The starting design is a 124-residue nanobody that sits against SPRY domain-containing SOCS box protein 3 from Trichoplax, with its CDR3 loop laid across a surface built mostly of beta strands.

Target sequence: MVATCAIGPIQEAFPDNWTWNIDDKSPDVELCSRREGAYFYTDPVIDSTGTAAVRGSKGFDRGLHYWEVTLCEPTFGSSVMVGVGTKKAKLRTNNYEYIDILGTDCESWGLNYKGYLFHNGRPTKFTDTFYAGTTIGVLLDMNVGKLSYFKNGSFLGTAFDDLLDINSELYPMIASTAAESEMQLGIRGSKFVSLEDLCRRTVRRYVDYANIDKLCLPQPIRNELKVL

Starting nanobody: QVKLEESGGGLVQAGGSLRLSCAASERLDDDAAMAWFRQAPGAEREFVAVIIWSNGNTYYADSVKGRFTISRDNAKVTVYLQMNNLKREDTAVYFCAVGRADVPYILDFLYAYWGQGTQVTVSS

The predicted pose of the binder on its target:
């Protein structure tokens, strides 16, 4: 079944070109709108296992990345999720079942529409329930390993802060158990820091201001660390 | 290409006031936002204030609420930042930026155009 994705009156500025990956999805996801829209159907007619998911076409292992996902409709399944995962993160279940698939194991992290975070199968209440028409912003900071969320432009908080431990690229992901639900990818933006800046920031994380002059480094470098 | 030029910075005593200006070289679209960011020595650049061009709505960082006021002159395509009751912690280079109104305004990397900055120094 081909789904028609609703493209809201959202911005036209797309400073990054990645999309949902037609080659990296469960069979019960259909992409539209130049692969920016995703239609979910969890009907066995099309080889669905009840939970559907797709990965973004671009993985991130450094830098600061922001993207938005709009929940078009409907959002009233057992699970509708926005998050990130590795190339190994599950996209479907073995049997017909409805689960919070992002965060079922250590390969993915997700926020469901009921406001719960998931990782390693552990739910944590994070925010209030959100519904159709909501735009969820995702801020992935791979410089320090943090994942944060926004709701309609407003900061919700840092959801996870240990993402560097995975030592792998992380991909945008969406998932749904809601038949005929639709999600639309919106704005995407990225910011990178130089390797030199990353090194300076790393040193400053482990060395208190009072101890900078004890480092065996040139004075100009120590001066730069003192102003971080 | 939108060019932004800040002015109005300088040295001021704690408790004093300054007014910053940022003029844009061309008319802004209704979906634009103009913002002020600042960067203190050794700190990351942080959000200060934003005005949404289409409706005039304003938003502020908690650290400046009640002390700073952002305003605009549509005809001159200019925003202002009135800074009252200045503190030593307000010492920074202040940057004007233009971006889209429908994205998180606190994220500096989503802004497309930036001024060169104007120094504000607050003494004892």
């Amino acid at each position: 079944m081909v789904a028609t994705c609703a493209i809201g009156p959202i911005q036209e500025a797309f400073p990054d070109n990645w999309t949902w990956n037609i080659d990296d999805k469960s069979p019960d996801v259909e992409l539209c709108s130049r692969r920016e829209g995703a239609y979910f159907y969890t009907d066995p007619v099309i080889d669905s296992t009840g939970t559907a998911a797709v990965r973004g076409s671009k993985g991130f292992d450094r830098g600061l990345h922001y993207w938005e996902v709009t929940l078009c409709e409907p959002t009233f399944g057992s699970s509708v999720m926005v998050g990130v995962g590795t190339k190994k993160a599950k996209l479907r279940t073995n049997n017909y079942e409805y689960i919070d698939i992002l965060g079922t194991d250590c390969e993915s992290w997700g926020l469901n529409y009921k406001g719960y975070l998931f990782h390693n199968g552990r739910p944590t209440k994070f925010t209030d329930t959100f519904y159709a028409g909501t735009t969820i912003g995702v801020l992935l900071d791979m410089n320090v390993g943090k994942l944060s969320y926004f709701k309609n432009g407003s900061f919700l908080g840092t959801a996870f802060d240990d993402l560097l431990d995975i030592n792998s690229e992380l991909y945008p992901m969406i998932a749904s158990t809601a038949a005929e639900s639709e999600m639309q990818l919106g704005i995407r933006g990225s910011k990178f820091v130089s390797l030199e800046d990353l090194c300076r920031r790393t040193v400053r994380r482990y060395v208190d201001y009072a101890n900078i002059d004890k480092l065996c480094l040139p004075q100009p470098i120590r001066n730069e660390l003192k102003v971080l | 290409q939108v060019k932004l030029e800040e002015s109005g910075g300088g040295l001021v005593q704690a408790g004093g006031s300054l007014r910053l200006s940022c003029a844009a070289s061309e008319r802004l679209d209704d979906d634009a936002a103009m913002a002020w960011f600042r960067q203190a020595p050794g700190a990351e650049r942080e959000f200060v204030a934003v005005i949404i061009w289409s409706n005039g709505n304003t938003y502020y960082a908690d650290s400046v609420k009640g002390r700073f006021t952002i305003s605009r002159d549509n005809a001159k395509v200019t925003v202002y930042l009135q800074m009252n009751n200045l503190k030593r912690e307000d010492t920074a280079v202040y940057f004007c930026a233009v971006g889209r109104a429908d994205v998180p305004y606190i994220l500096d990397f989503l802004y497309a155009y930036w001024g060169q900055g104007t120094q504000v120094t607050v003494s004892s």

All structures and binding effects here are computed by a model, not measured. Numbering runs sequentially along each chain and follows no antibody scheme. Residues belong to the binder unless labelled as the target's.

In CDR3, P104, L107, F109 and L110 gather around target Y66, while V103 rests on target I187 and I106 on target F150. D108 forms a salt bridge with target K191. From the framework, E44 pairs with target R201, and G42 makes a backbone hydrogen bond with target V227. This design is the first incumbent, the best so far, on which the next variant is built.

## Variant 1: I52V+V103M+A112P

V103 lies against target I187, while I52 in CDR2 and A112 in CDR3 have no lasting contact. Predicted recognition of the target is improved, and this variant becomes the incumbent.

The binder shifts, and M103 only grazes target E68, G153 and I187. L107 leaves target F150, but R100 gains a salt bridge with target E68. That pairing may help, though no single substitution can take the credit.

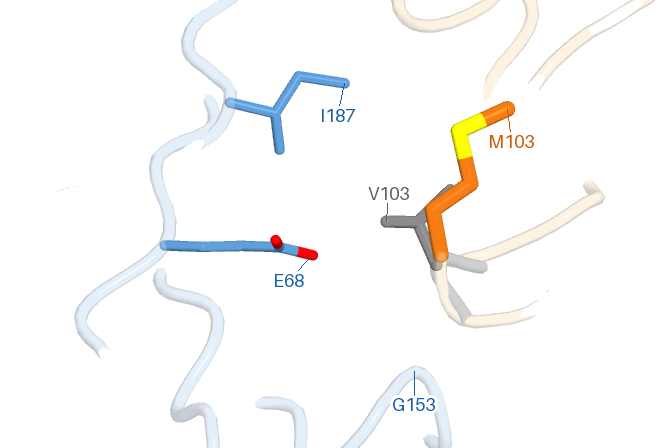
V103M near target E68, G153 and I187, with the old binder laid onto the new pose, the old side chain gray, the new one orange and target residues blue. Only one of the repeated predictions is pictured each time, with dashes for its possible hydrogen bonds; the text goes by what most predictions agree on, which may be fewer bonds.

## Variant 2: D29S

D29, in CDR1, makes no regular contact with the target. Computed binding is about unchanged, and the incumbent stays. S29 is equally detached, so this charge probably matters little.

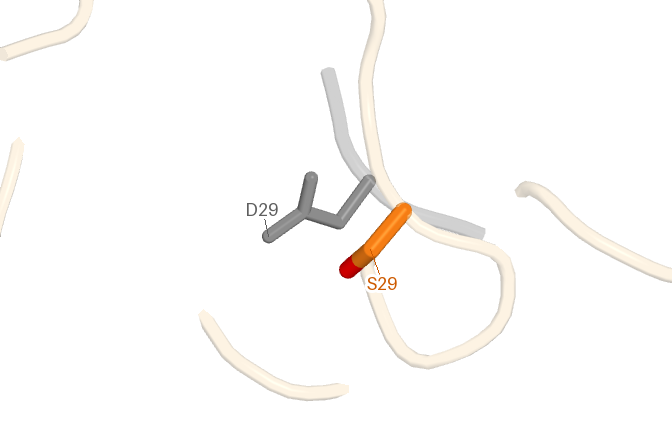
D29S, with no target residue near enough to draw.

## Variant 3: D102L+P104D+F109L

D102 brushes target E68, N152 and G153; P104 rests on target Y66, F150 and G153; and F109 covers target A13, L64, Y66 and G189 to K191. Should the binder carry these substitutions, its predicted affinity falls sharply, so they are dropped.

No reliable bound arrangement emerges. Placing aspartate against aromatic rings while shrinking F109 could spoil the hydrophobic patch, but the effects cannot be separated.

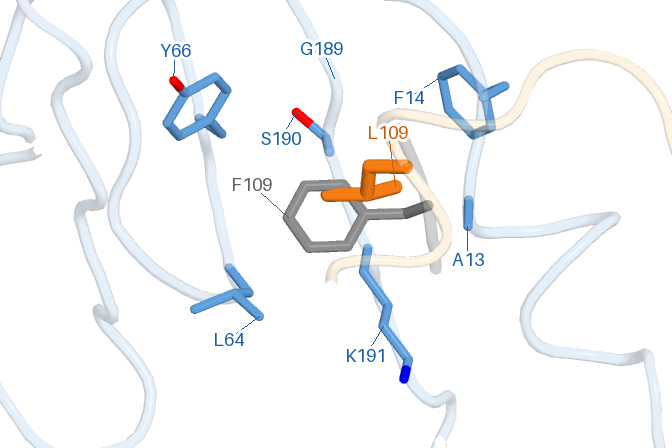
F109L laid onto the earlier pose, near target L64, Y66 and G189 to K191.

## Variant 4: P104Y+L107V+F109L

P104, L107 and F109 all meet target Y66, with P104 extending to target F150 and F109 to target L64. With these substitutions, binding is expected to be severely compromised, and the incumbent stands.

The model cannot place this binder with confidence. All the new side chains offer nonpolar surface, which suggests that shape matters as well as hydrophobicity.

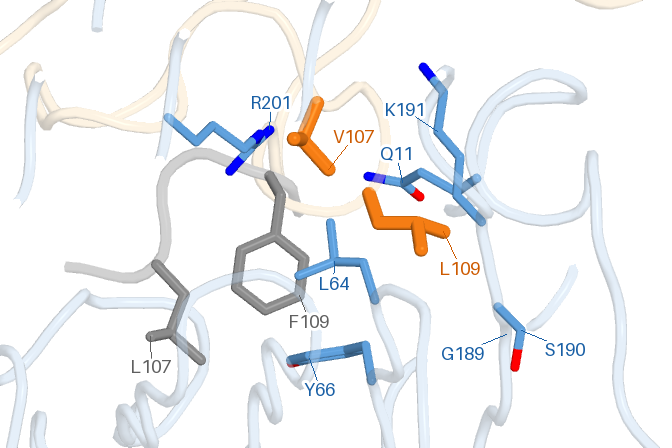
F109L and L107V, with target residues including L64, Y66 and K191.

## Variant 5: D31N+S54G+I106G

In the incumbent, D31 in CDR1, S54 in CDR2 and I106 in CDR3 all lack a stable target partner. Under these substitutions the modelled interface becomes stronger, and all are carried forward.

The pose moves, yet none of the new residues engages the target, so contacts do not explain the gain. Glycine may let the loops settle differently.

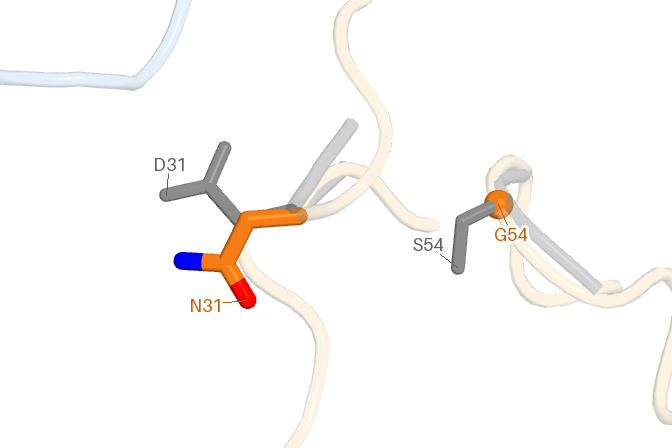
D31N and S54G, with the old binder laid onto the new pose and no target residue in drawing range.

## Variant 6: A101F+M103Q+F109W

Within CDR3, A101 has no steady partner, M103 skims target E68 and G153, and F109 lies on target L64, Y66 and G189 to K191. The combination is predicted to be very unfavorable for binding and is discarded.

Its placement is uncertain. Tryptophan may be too large for the F109 site, although either accompanying substitution could be responsible.

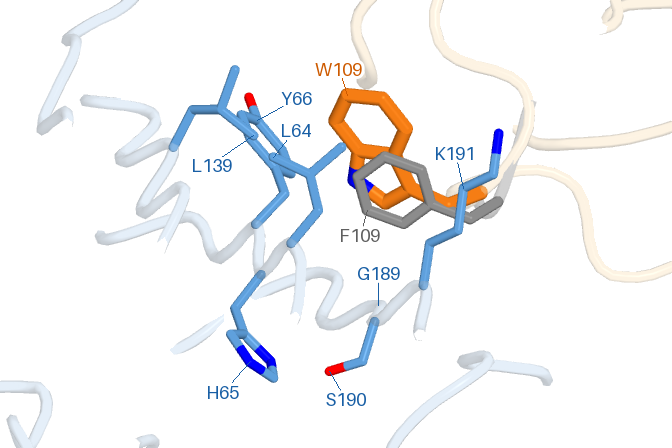
F109W laid onto the earlier pose, among target L64, Y66, L139 and K191.

## Variant 7: R27K+L110K+Y113L

L110 contacts target Y66 and I187, whereas R27 in CDR1 and Y113 in CDR3 have no persistent contact. Predicted recognition is far poorer than in the incumbent, which is retained.

There is no dependable pose to inspect. One plausible cost is lysine's charge, which prefers water to the largely nonpolar surface that leucine covers.

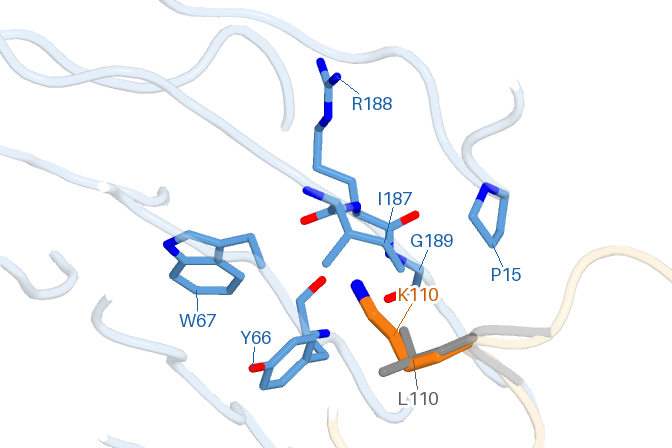
L110K laid onto the earlier pose, near target Y66, W67, I187 and R188.

## Variant 8: L28R+L107K+Y113F

L107 sits against target Y66 and L139, while L28 in CDR1 and Y113 have no regular partner. The computed change in binding is a large decrease, and the variant is set aside.

The binding mode is again unresolved. As in variant 7, lysine replaces a leucine beside target Y66, which suggests, without isolating the cause, that this patch tolerates charge poorly.

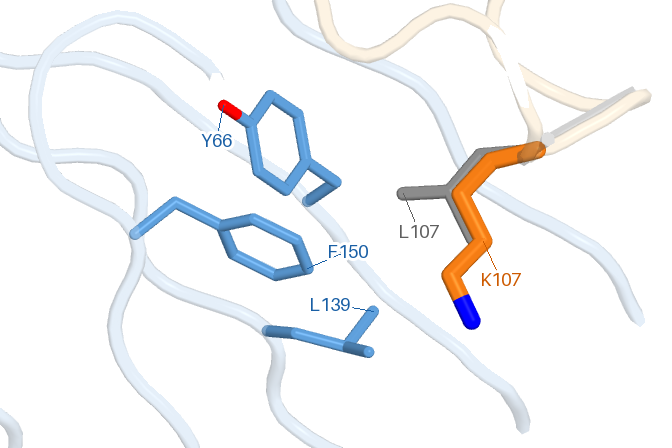
L107K laid onto the earlier pose, beside target Y66, L139 and F150.

## Variant 9: D102G

D102, in CDR3, lightly touches target E68. Should the binder carry D102G, its predicted affinity rises, making this the new incumbent.

The binder repositions, with G102 just reaching target E68, N152 and G153. Removing a carboxylate near target E68 probably relieves repulsion, and glycine may also ease the loop's turn. D102L removes the same charge in variant 3, where the other substitutions could mask any benefit.

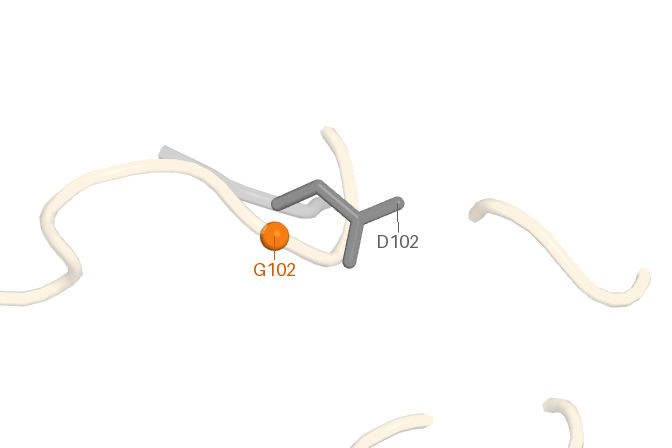
D102G, with no target residue close enough to show.

## Variant 10: D108L

D108, in CDR3, holds the salt bridge to target K191. If it becomes leucine, modelled binding is badly compromised, so aspartate stays.

The pose changes and L108 finds no lasting contact. Leucine is similar in shape but cannot pair with lysine, so the lost charge pair is the likely cause.

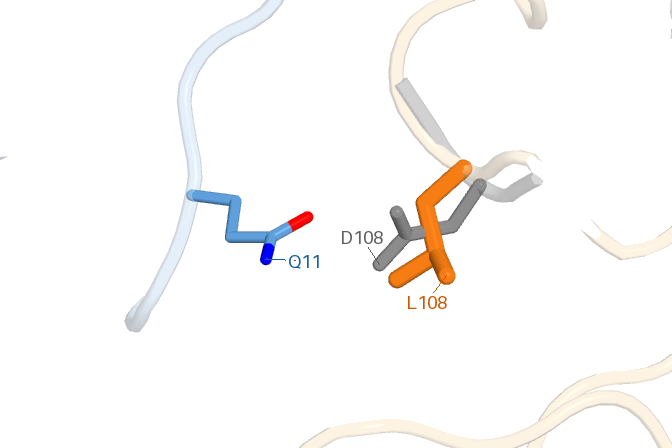
D108L and target Q11, with the old binder laid onto the new pose.

## Variant 11: F109L

F109 spans target L64, Y66 and G189 to K191. Under F109L alone, the predicted interface becomes weaker, and the incumbent is kept.

In the shifted pose, L109 loses target Y66 but keeps the other partners, and E44 gains a salt bridge with target R201. Phenylalanine's broad, flat ring probably fills the site better than leucine does.

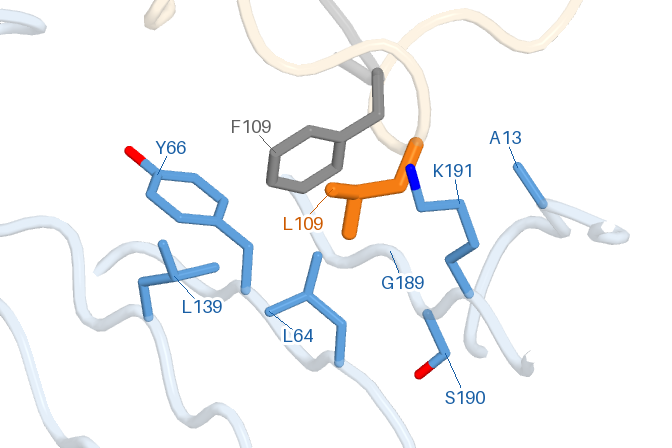
F109L among target A13, L64, Y66, L139 and G189 to K191.

## Variant 12: R100K+D108M+L110T

In CDR3, R100 pairs with target E68 and leans on target I187, D108 pairs with target K191, and L110 meets target Y66. These substitutions are computed to be strongly unfavorable for binding and are not kept.

No trustworthy pose results. Losing the charge at 108 might suffice, judging by variant 10, and the smaller, polar threonine may add to the cost.

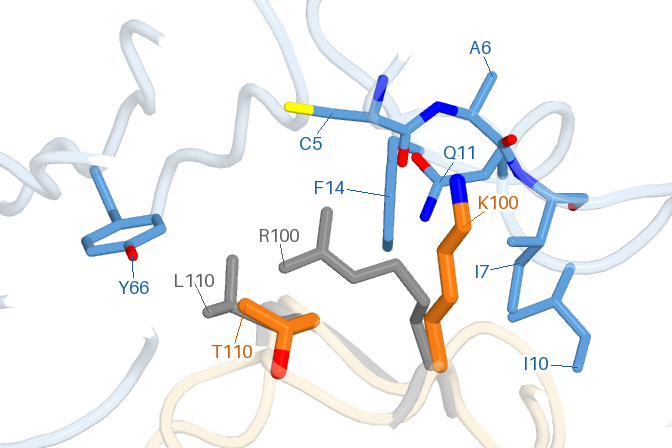
R100K and L110T laid onto the earlier pose, with target residues including I10, F14 and Y66.

## Variant 13: R100F

R100 contributes its salt bridge with target E68 and its contact with target I187. In the R100F variant, predicted recognition roughly equals that of the incumbent, which keeps its place.

The binder adjusts, and F100 lies against target I10, F14 and I187. New hydrophobic contact appears to offset the lost salt bridge.

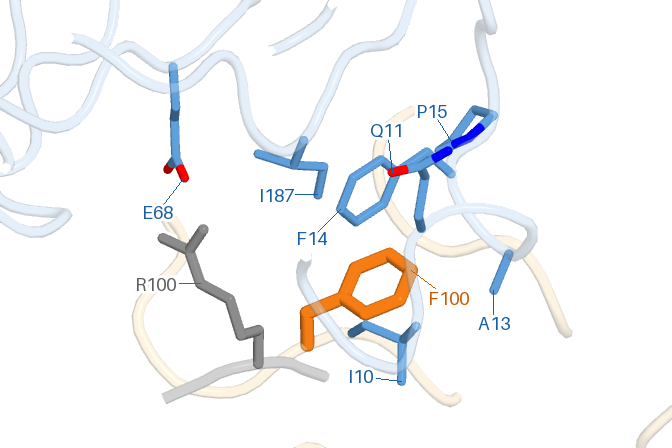
R100F near target I10, F14, E68 and I187.

## Variant 14: A32S

A32, in CDR1, grazes target I10. Computed binding shows essentially no change, and alanine is retained.

As the pose shifts, S32 has no steady contact, and E44 pairs with target R201. The light touch at position 32 may be dispensable, or the salt bridge may compensate.

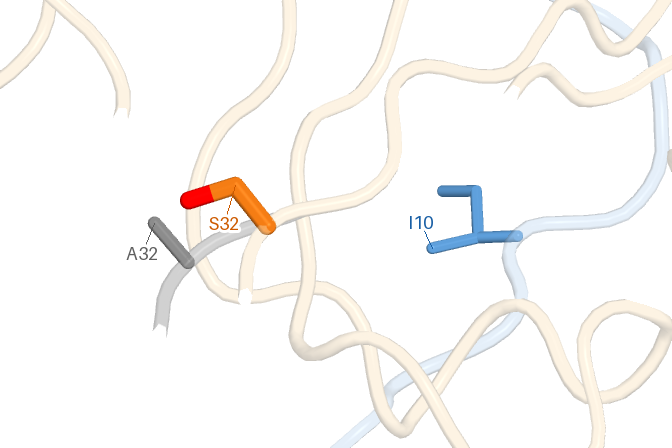
A32S beside target I10.

## Variant 15: D30S

D30, also in CDR1, has no consistent target partner. Should the binder carry D30S, its affinity is expected to hold about steady, so the incumbent remains.

The pose moves, but S30 stays unengaged. Like its neighbour at 29, this charge seems to matter little.

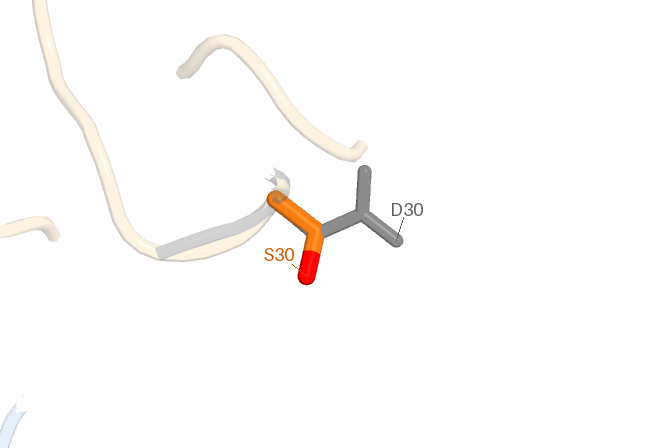
D30S, with the old binder laid onto the new pose and no target residue near enough to draw.

## Variant 16: N31H+F109L+L110I

N31 has no stable contact, F109 occupies its site between target L64, Y66 and G189 to K191, and L110 touches target Y66. With these substitutions, predicted binding is heavily compromised, and the variant is rejected.

The pose shifts, yet L109 and I110 keep the same partners and H31 gains none, so the contacts leave the loss unexplained. F109L is costly alone, and isoleucine's branching near the backbone may further disturb the fit.

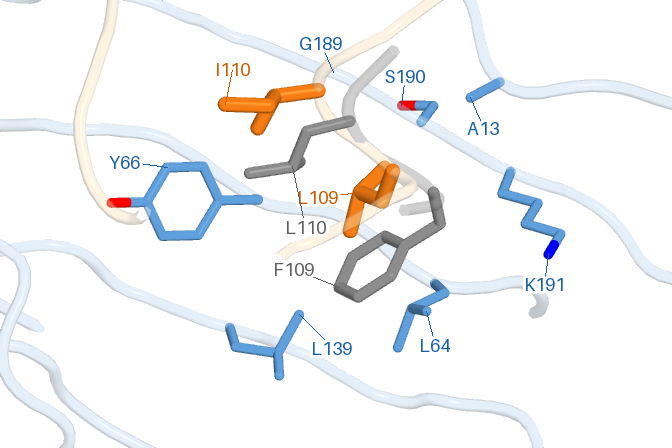
F109L and L110I near target L64, Y66 and K191, with the old binder laid onto the new pose.

## The resulting design

The best design overall is variant 9, which carries D31N+I52V+S54G+D102G+V103M+I106G+A112P and is predicted to bind far better than the start.

Final sequence: QVKLEESGGGLVQAGGSLRLSCAASERLDDNAAMAWFRQAPGAEREFVAVIVWGNGNTYYADSVKGRFTISRDNAKVTVYLQMNNLKREDTAVYFCAVGRAGMPYGLDFLYPYWGQGTQVTVSS

Its confidently modelled interface runs through CDR3. The cluster around target Y66 persists, and R100 and M103 rest on target I187. The loop also reaches helical residues near the target's N-terminus: V98 meets target I10, P112 meets target A13, and Y113 lies on target P9 and I10, hydrogen bonding to that proline's backbone.

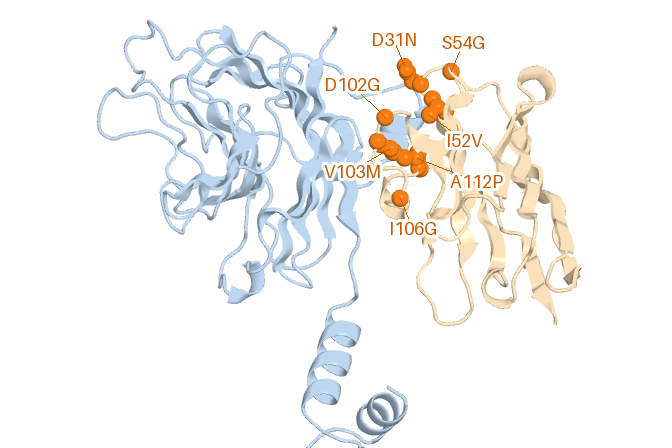
The whole final complex, with the target pale blue, the binder pale orange and side chains that differ from the start as orange spheres.

## What this target wants

The predictions favor a closely fitted hydrophobic cluster around target Y66: proline at 104, leucines at 107 and 110, and phenylalanine at 109. Beside it, they favor aspartate at 108 to pair with target K191. Single substitutions support the choices at 108 and 109, while the evidence for the others comes only from combinations.

Near target E68, glycine is preferred to aspartate at 102, and position 100 accepts either arginine for a salt bridge or phenylalanine for nonpolar contact. Serine at 29, 30 or 32 makes little predicted difference. The predictions argue against losing the charge at 108 or the ring at 109 and, more tentatively, against putting charged or differently shaped side chains into the hydrophobic cluster.